# Design review: an antibody Fv against a helix-turn-helix protein

The target was a helix-turn-helix domain protein from Bacillales, possibly represented here by a single domain. Its site combined a basic stretch of helix and loop, acidic side chains on the following helix, and patches of hydrophobic surface. All structures and binding effects described here were computed, and none was measured.

Target sequence: MNYSKLRGLRVSRKISLQEMADAIGLKTAGGYLRIETGENKLDAKHLPVIAKMFDIDLNDLTREIFFEDKVEQCSNKSYHSA

Starting design: VH: EVQLVQSGAEVKKPGASVKVSCKASGYTSTFADDYWVRQAPGQGLEWIGEIFQEEGVINFNEKFKSRATLTVDTSTSTAYLELSSLRSEDTAVYYCAREEEVDYWGQGTLVTVSS VL: DIQMTQSPSSLSASVGDRVTITCKASQNVIFRFAWFQQKPGKAPKGLIRSATILLSGVPSRFSGSGSGTDFTLTISSLQPEDFATYYCQQKNSTSDTFGQGTKVEIK

Backbone model:
């Protein structure tokens, strides 16, 4: 998971750590921070609410944090065929 | 629990600057986000700006962006708001707040700007 | 900037009454909506975050609802300590603004 991309999406939207914790049912900002740093896993069940908070399509969110960096680094071919 | 204690009231002339401190005591996280709100006499609340401490990012209400500075001294757990080029309409009570699972608020600092 | 309009600006009510305060945003607000209580001479106190999440220590008679542009704070059975001014707040990527406040007074 691309943790720096997840943080970038949140910070650019001026969403606090506590607001993210609220959205995914965690009590504390620290609980969410551990997900954003990779110390804890992000459960896929939370992706829909995060996509709504970020106001982006769920598929775009999934590509940006799980796949986009890998494809960019590895591809010498047309990106759309991958 | 967490207490936010602000510096005392200040009286300033137009054109001066003021620096309000907000010291956190008790348990608080070093990644908690701070924000500042003011309230002119008999008026509502106005958001000034915030610090996302973990990321080191500061966001301002556009109204204040050219005149306001937000800083944090982590060694003393103290946040600061500095507002320059003061005018009479800057007369207000200035509050600091810290966003955790509940919000903690300072007691407020009255800043009076009069000639 | 998003403007926040509270209704009513003031109201008189009796202990035990159901009180409803509304807040209308000039643009959509997704999840980032809060309610605050303020008593004279005191700092504001957070009641509700993310439109519907009751903060710890806030009595269960308080509730928040709404989405998009229309948000509501409800006090199911008003108590003597609830006479105060209430503010809504919205946050988005470009602004953080409060409503003008609703004063709840003893009838």
């Amino acid at each position: 998971m691309n943790y720096s991309k997840l943080r970038g999406l949140r910070v650019s939207r001026k969403i606090s750590l506590q607001e993210m914790a609220d959205a995914i049912g965690l009590k504390t900002a620290g609980g969410y921070l551990r997900i954003e740093t990779g110390e804890n896993k992000l459960d896929a069940k939370h992706l829909p609410v995060i996509a709504k908070m970020f106001d982006i399509d769920l598929n775009d969110l999934t590509r940006e944090i799980f796949f986009e960096d890998k494809v960019e680094q590895c591809s010498n071919k047309s990106y759309h065929s991958a | 629990e967490v207490q936010l204690v602000q510096s005392g009231a200040e009286v300033k002339k137009p054109g001066a600057s003021v620096k309000v401190s907000c010291k956190a005591s008790g348990y608080t996280s070093t990644f908690a986000d701070d924000y500042w709100v003011r309230q002119a006499p008999g008026q509502g609340l106005e958001w000034i700006g915030e610090i996302f401490q973990e990321e080191g990012v500061i966001n301002f209400n556009e109204k204040f962006k050219s005149r306001a500075t937000l800083t944090v001294d982590t060694s003393t757990s103290t946040a600061y708001l500095e507002l320059s080029s003061l005018r009479s309409e800057d007369t207000a009570v200035y509050y600091c707040a810290r966003e955790e699972e509940v919000d903690y608020w300072g007691q407020g600092t009255l800043v009076t700007v009069s000639s | 900037d998003i403007q926040m309009t509270q209704s009513p600006s003031s109201l008189s009510a009796s202990v035990g009454d159901r009180v409803t305060i509304t807040c209308k945003a000039s643009q959509n607000v997704i999840f980032r909506f809060a309610w605050f209580q303020q008593k004279p001479g005191k700092a504001p106190k957070g009641l509700i975050r993310s439109a519907t999440i009751l903060l710890s220590g806030v009595p269960s008679r308080f509730s928040g609802s709404g989405s998009g542009t229309d948000f509501t704070l409800t006090i199911s059975s008003l108590q003597p300590e609830d006479f105060a001014t209430y503010y809504c707040q919205q946050k988005n990527s470009t602004s953080d603004t409060f409503g003008q406040g609703t004063k709840v007074e003893i009838k």

Numbering runs sequentially along each chain. Binder residues are labelled VH or VL, and unlabelled residues belong to the target.

In the starting model, VH Glu54 and VH Glu55 formed salt bridges with Arg7 and Arg10. VH Phe52 lay along Lys14, Ile15 and Ser16, while VH Phe31 covered Ala29, Gly30 and Leu33. VL Arg32 and VL Lys91 paired with Glu19, and VL Arg49 with Asp22. Each candidate was made from, and compared with, the best design so far, called the baseline.

## VL Asn92 to Trp

Replacing VL Asn92 with Trp was predicted to strengthen binding. The asparagine, in CDR-L3, had made no lasting contact, whereas the tryptophan rested against Asp55, so its large ring probably covered surface that had been out of reach. Elsewhere, VH Glu50 and VL Asp96 gained salt bridges to Lys14, while VL Ser93 lost its backbone hydrogen bond to that residue. This candidate became the baseline.

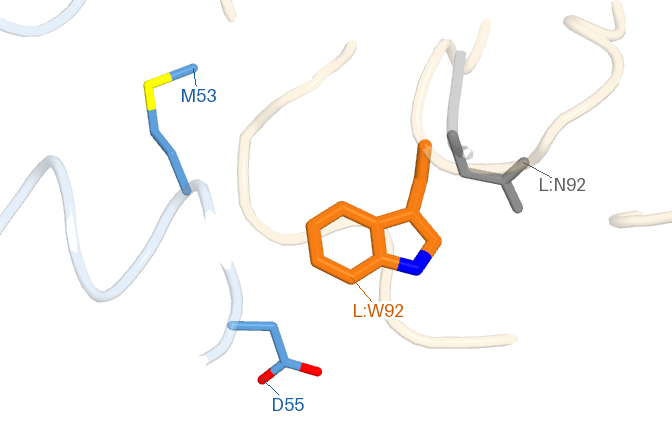
VL Asn92 to Trp is shown near Met53 and Asp55, with the old side chain gray, the new one orange and target residues blue. Here and below, any dashes link polar atoms that lie close in one sampled model; some don't hold up in repeat predictions, and the text doesn't count them.

## VH Ile58 to His, VL Ile53 to Arg and VL Trp92 to Arg

With VH Ile58 to His, VL Ile53 to Arg and VL Trp92 to Arg combined, computed binding stayed about level. VL Arg92 formed a salt bridge with Asp55, and VL Arg53 met Asp22 more fully than the isoleucine had. VH position 58, in CDR-H2, had no steady contact with either side chain. The link between VH Glu54 and Arg7 was lost, so gains and losses may have cancelled. The baseline was kept.

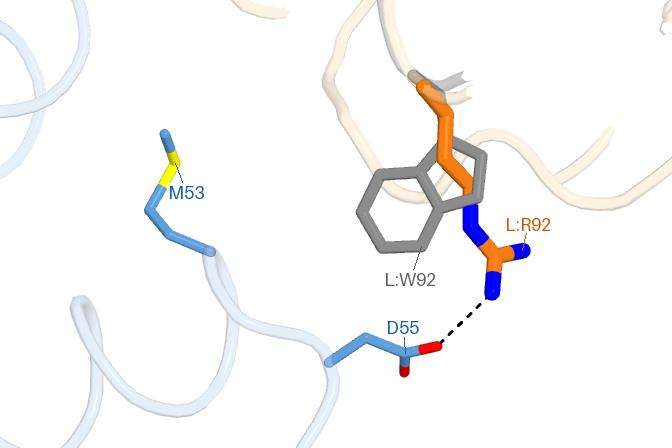
VL Trp92 to Arg is shown with Met53 and Asp55.

## VH Val57 to Ser

Changing VH Val57 to Ser gave a better predicted binder. The valine, in CDR-H2, had sat against Val11, which the smaller serine only grazed, so the local contact did not explain the gain. The Fv may instead have settled more favorably: VL Ile30 and VL Arg32 reached Met53, VL Phe31 reached Ala23, and VH Glu55 no longer lay near the like-charged Glu36. VH Glu50 lost its bridge to Lys14, and VH Glu99 its hydrogen bond to Ser16. The serine was carried forward.

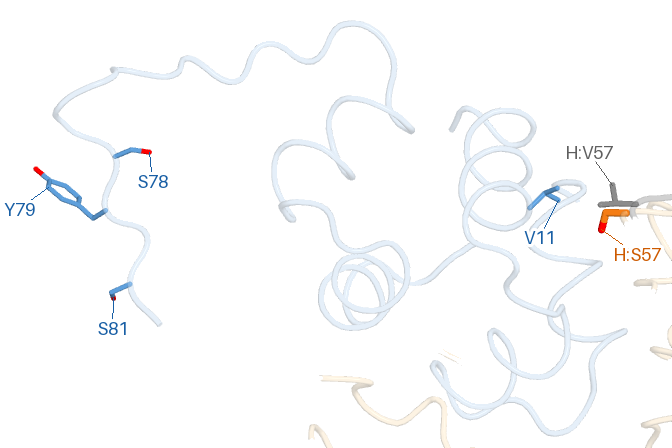
VH Val57 to Ser is shown with Val11, Ser78, Tyr79 and Ser81.

## VH Glu55 to Asn

Computed binding went down when VH Glu55 became Asn. Both side chains touched Val11 from CDR-H2, but only the glutamate formed a salt bridge with Arg10. Losing that charge pair was the likeliest cause, although neighboring VH Glu54 also slipped off Leu17 and Leu33. The glutamate stayed.

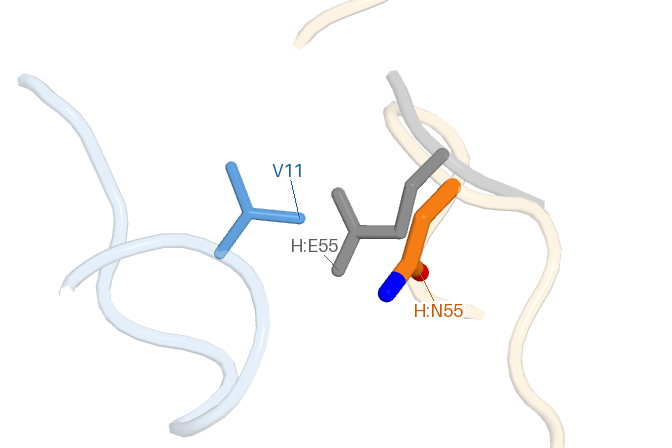
VH Glu55 to Asn is shown beside Val11, with the old binder overlaid on the new pose.

## VH Phe31 to Ile, VH Glu101 to Asp and VL Arg32 to Lys

The candidate carrying VH Phe31 to Ile, VH Glu101 to Asp and VL Arg32 to Lys was predicted to bind far worse. It could not be placed reliably on the target, leaving only the old contacts as evidence. VH Phe31 had covered Gly30 and Leu33, and VH Glu101 had just brushed Thr28. From CDR-L1, VL Arg32 had paired with Glu19, hydrogen-bonded to the Lys14 backbone and leaned on Ile15 and Met53. Lysine keeps the charge but lacks arginine's broad hydrogen-bonding head, which may have mattered, though no replacement was isolated. None was kept.

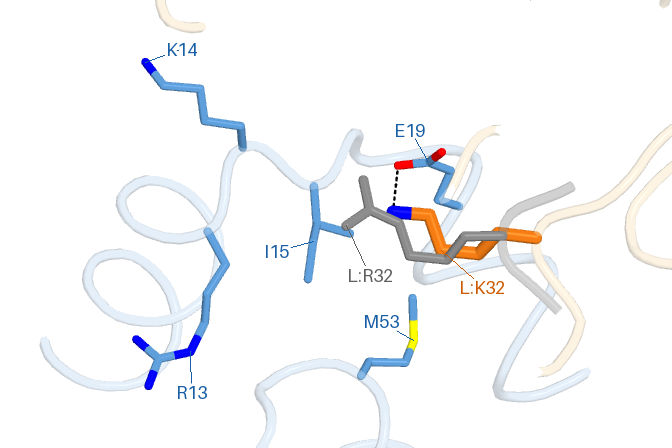
VL Arg32 to Lys is shown with Arg13, Lys14, Ile15, Glu19 and Met53.

## VH Ser57 to Ile, VH Asn59 to Leu and VL Arg49 to Asp

Together, VH Ser57 to Ile, VH Asn59 to Leu and VL Arg49 to Asp were predicted to weaken binding greatly. No trustworthy arrangement of the complex emerged. In the baseline, the framework residue VL Arg49 lay against Gln18 and paired with Asp22, so an aspartate would plausibly have turned attraction into repulsion. The VH replacements, which put hydrophobic side chains near Val11 and Lys14, could also have contributed. The baseline stood.

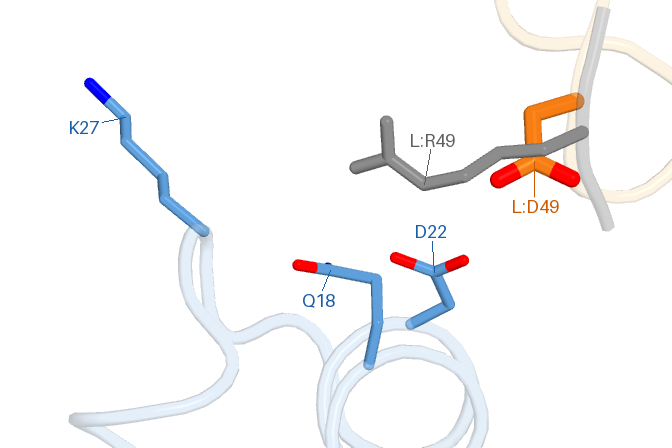
VL Arg49 to Asp is shown with Gln18, Asp22 and Lys27, with the variant superimposed on the earlier design's pose.

## VL Arg49 to His

VL Arg49 to His made a much poorer predicted binder. Histidine touched Glu19 and hydrogen-bonded to Asp22, but the salt bridge and the Gln18 contact were gone. CDR-L1 also lost contacts with Ala23, Val49 and Met53. A shorter, mostly neutral side chain apparently could not substitute for arginine beside this acidic helix, and it was dropped.

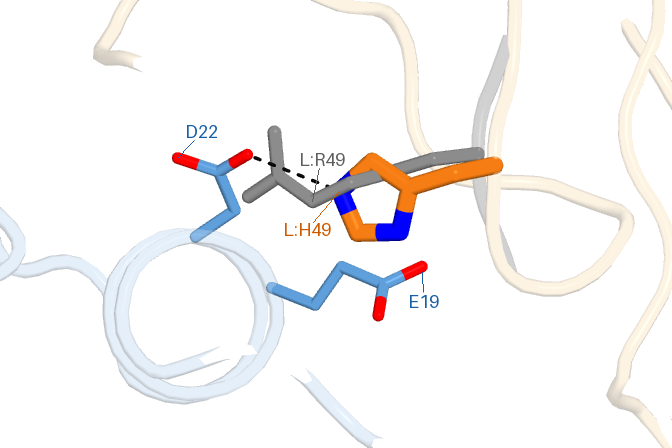
VL Arg49 to His is shown with Glu19 and Asp22, with the old binder overlaid on the new pose.

## VH Phe52 to Tyr

Computed binding fell sharply with VH Phe52 to Tyr. The phenylalanine, in CDR-H2, had spanned Lys14, Ile15 and Ser16, but tyrosine retained only Lys14. The added hydroxyl probably kept the ring from lying snugly along this loop. A salt bridge gained between VH Glu54 and Arg10 did not compensate, and phenylalanine remained.

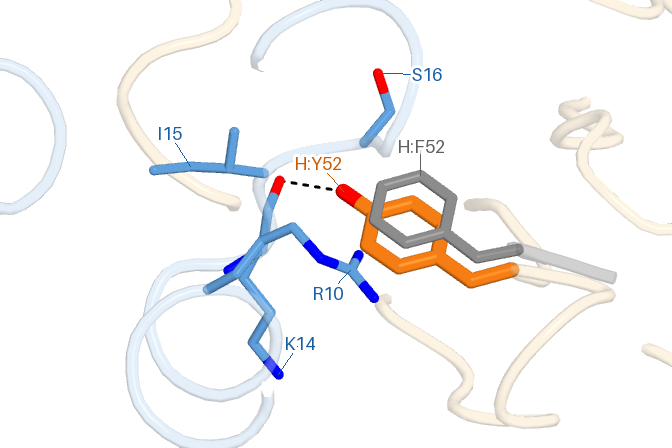
VH Phe52 to Tyr is shown with Arg10, Lys14, Ile15 and Ser16.

## VH Glu54 to Leu, VL Ile53 to Tyr and VL Thr94 to Gln

Combining VH Glu54 to Leu, VL Ile53 to Tyr and VL Thr94 to Gln was predicted to weaken binding. VH Leu54 kept Leu33 but lost Leu17, and it removed a negative charge near Arg7. VL Tyr53 met Asp22 as the isoleucine had, and VL Gln94 only skimmed Ser12, Arg13 and Lys14. CDR-L1 contacts with Ala23 and Met53 also disappeared. The decline could not be assigned to one replacement, and the set was discarded.

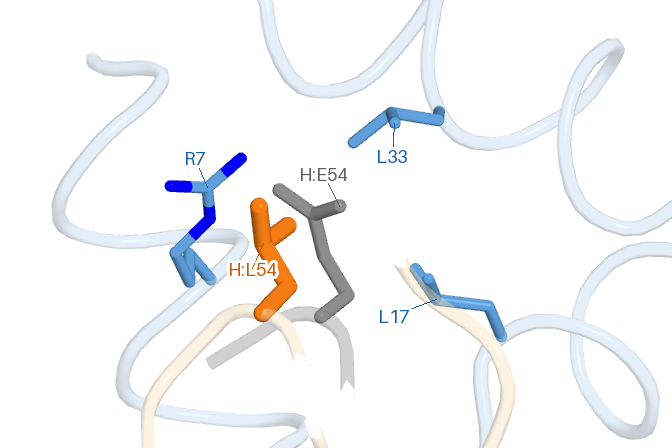
VH Glu54 to Leu is shown with Arg7, Leu17 and Leu33.

## VH Asp33 to Ser

With VH Asp33 changed to Ser, the Fv was predicted to bind much worse. The aspartate, in CDR-H1, had made only marginal contact with Ser16, and the serine made no steady contact, a difference too small to explain the result. An indirect effect was possible, since VH Phe31 left Gly30 and VH Glu54 left Leu17 and Leu33. The aspartate was retained.

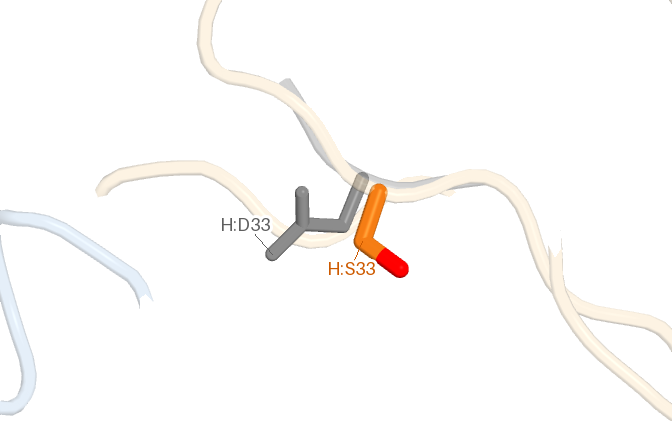
VH Asp33 to Ser is shown with the old binder overlaid on the new pose and no target residue close enough to draw.

## VH Phe52 to Val, VL Arg32 to Ala and VL Arg49 to Lys

VH Phe52 to Val, VL Arg32 to Ala and VL Arg49 to Lys together lowered computed binding steeply. The model found no dependable fit. Valine removed the ring that had lain along Lys14 to Ser16, alanine removed a partner of Glu19 and the Lys14 backbone, and lysine shortened the partner of Asp22. Their separate costs were unknown, and the baseline was unchanged.

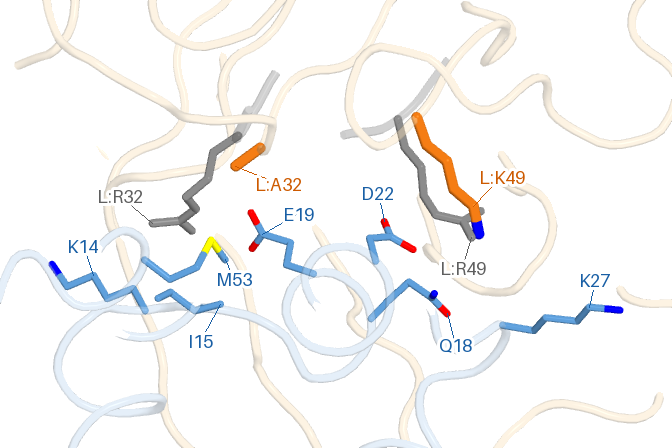
VL Arg32 to Ala and VL Arg49 to Lys are shown with Lys14, Ile15, Gln18, Glu19, Asp22 and Met53, with the variant superimposed on the earlier design's pose.

## VH Asp33 to Asn

Replacing VH Asp33 with Asn gave a poorer predicted binder, though the drop was smaller than with serine. The faint Ser16 contact again vanished, while VH Asn59 gained a hydrogen bond to Lys14, so the contacts offered little explanation. Both neutral replacements fared worse, suggesting that the charge mattered, with asparagine's similar shape perhaps softening the loss. Aspartate stayed in place.

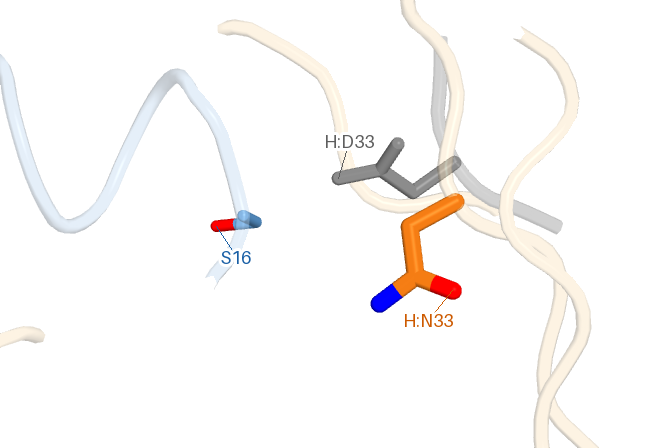
VH Asp33 to Asn is shown beside Ser16.

## VH Glu99 to Tyr, VL Ile30 to Val and VL Phe31 to Ile

Computed binding went up with VH Glu99 to Tyr, VL Ile30 to Val and VL Phe31 to Ile. In CDR-H3, tyrosine rested against Gln18, where the baseline's glutamate had held no steady contact. In CDR-L1, VL Val30 preserved the contacts with Lys52 and Met53, while VL Ile31 kept Ala23 and Met53 and traded Val49 for Asp22. VL Trp92 also reached Met53. Closer seating around the methionine and the new ring contact were both plausible causes, but neither was tested alone. All three replacements entered the baseline.

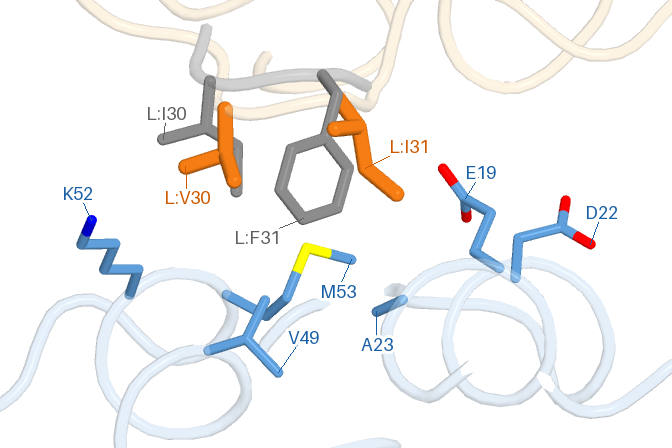
VL Phe31 to Ile and VL Ile30 to Val are shown with Glu19, Asp22, Ala23, Val49, Lys52 and Met53.

## VH Phe31 to Gly, VH Ser57 to Trp and VL Lys91 to Arg

The combination of VH Phe31 to Gly, VH Ser57 to Trp and VL Lys91 to Arg was predicted to bind worse. Glycine gave up the contacts with Ala29, Gly30 and Leu33, while VL position 91 stayed at the fringe of Glu19. VH Trp57 reached Lys14, but the Fv shifted, pulling VH Phe52 off Lys14 and Ile15 and separating VH Glu54 from Arg7. Either the missing ring or the added bulk could have driven that movement. The candidate was set aside.

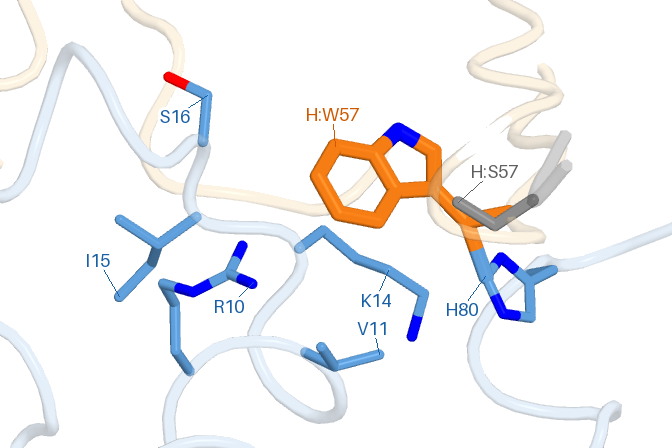
VH Ser57 to Trp is shown with Arg10, Val11, Lys14, Ile15, Ser16 and His80, with the old binder overlaid on the new pose.

## VL Arg49 to Leu

Changing VL Arg49 to Leu was predicted to weaken binding severely. Leucine scarcely reached Asp22, losing both the salt bridge and the Gln18 contact. VH Tyr99 gained a hydrogen bond to Asp22, but VL Val30 left Met53, and VL Ile31 left Asp22 and Ala23. As with histidine, this suggested that the arginine's charge pair also helped hold CDR-L1 in position. Arginine was kept.

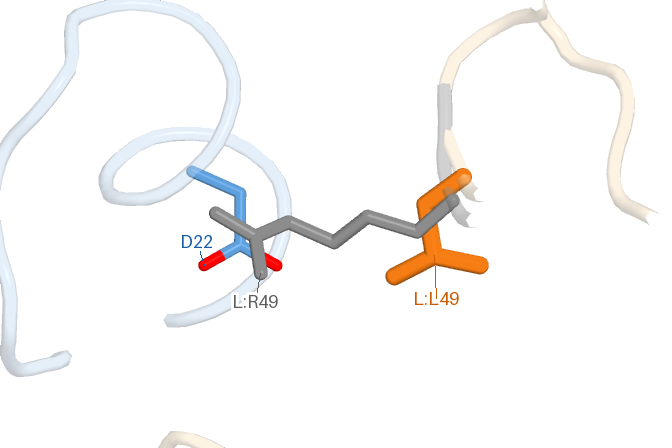
VL Arg49 to Leu is shown beside Asp22, with the old binder overlaid on the new pose.

## The resulting design

The best design carried VH Val57 to Ser, VH Glu99 to Tyr, VL Ile30 to Val, VL Phe31 to Ile and VL Asn92 to Trp. It was a far better predicted binder than the starting Fv, and its interface was modelled with confidence.

Final design: VH: EVQLVQSGAEVKKPGASVKVSCKASGYTSTFADDYWVRQAPGQGLEWIGEIFQEEGSINFNEKFKSRATLTVDTSTSTAYLELSSLRSEDTAVYYCARYEEVDYWGQGTLVTVSS VL: DIQMTQSPSSLSASVGDRVTITCKASQNVVIRFAWFQQKPGKAPKGLIRSATILLSGVPSRFSGSGSGTDFTLTISSLQPEDFATYYCQQKWSTSDTFGQGTKVEIK

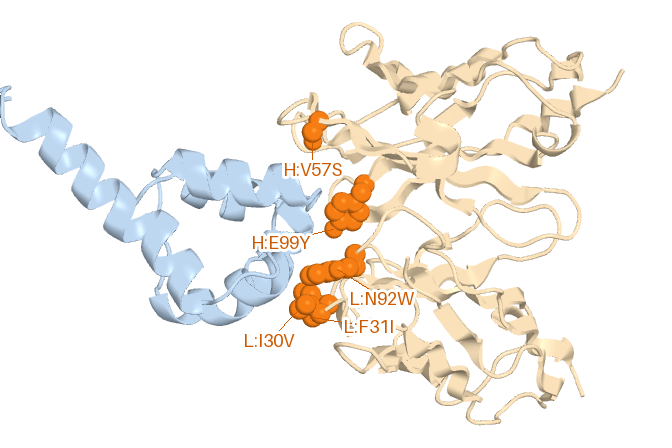
The whole final complex is shown with the target pale blue, the binder pale orange and side chains that differ from the start as orange spheres.

## What the predictions favored

The predictions favored matching charges on both sides of the site. Single replacements supported arginine at VL 49 against Asp22 and glutamate at VH 55 against Arg10. VL Arg32 against Glu19 and the Lys14 backbone, and VH Glu54 against Arg7, also looked worth keeping, although they were changed only in combinations.

For close surface fit, the models preferred phenylalanine at VH 52 along Lys14 to Ser16, tryptophan at VL 92 by Met53 and Asp55, and a small serine at VH 57. With less direct evidence, they favored phenylalanine at VH 31 over Leu33 and the joint set of VH Tyr99 at Gln18 with compact, branched side chains at VL 30 and 31 around Met53.

The clearest changes to avoid were removing the charge at VL 49 or VH 55, adding a hydroxyl to VH Phe52, and neutralizing VH Asp33, which mattered to computed binding despite making almost no direct contact.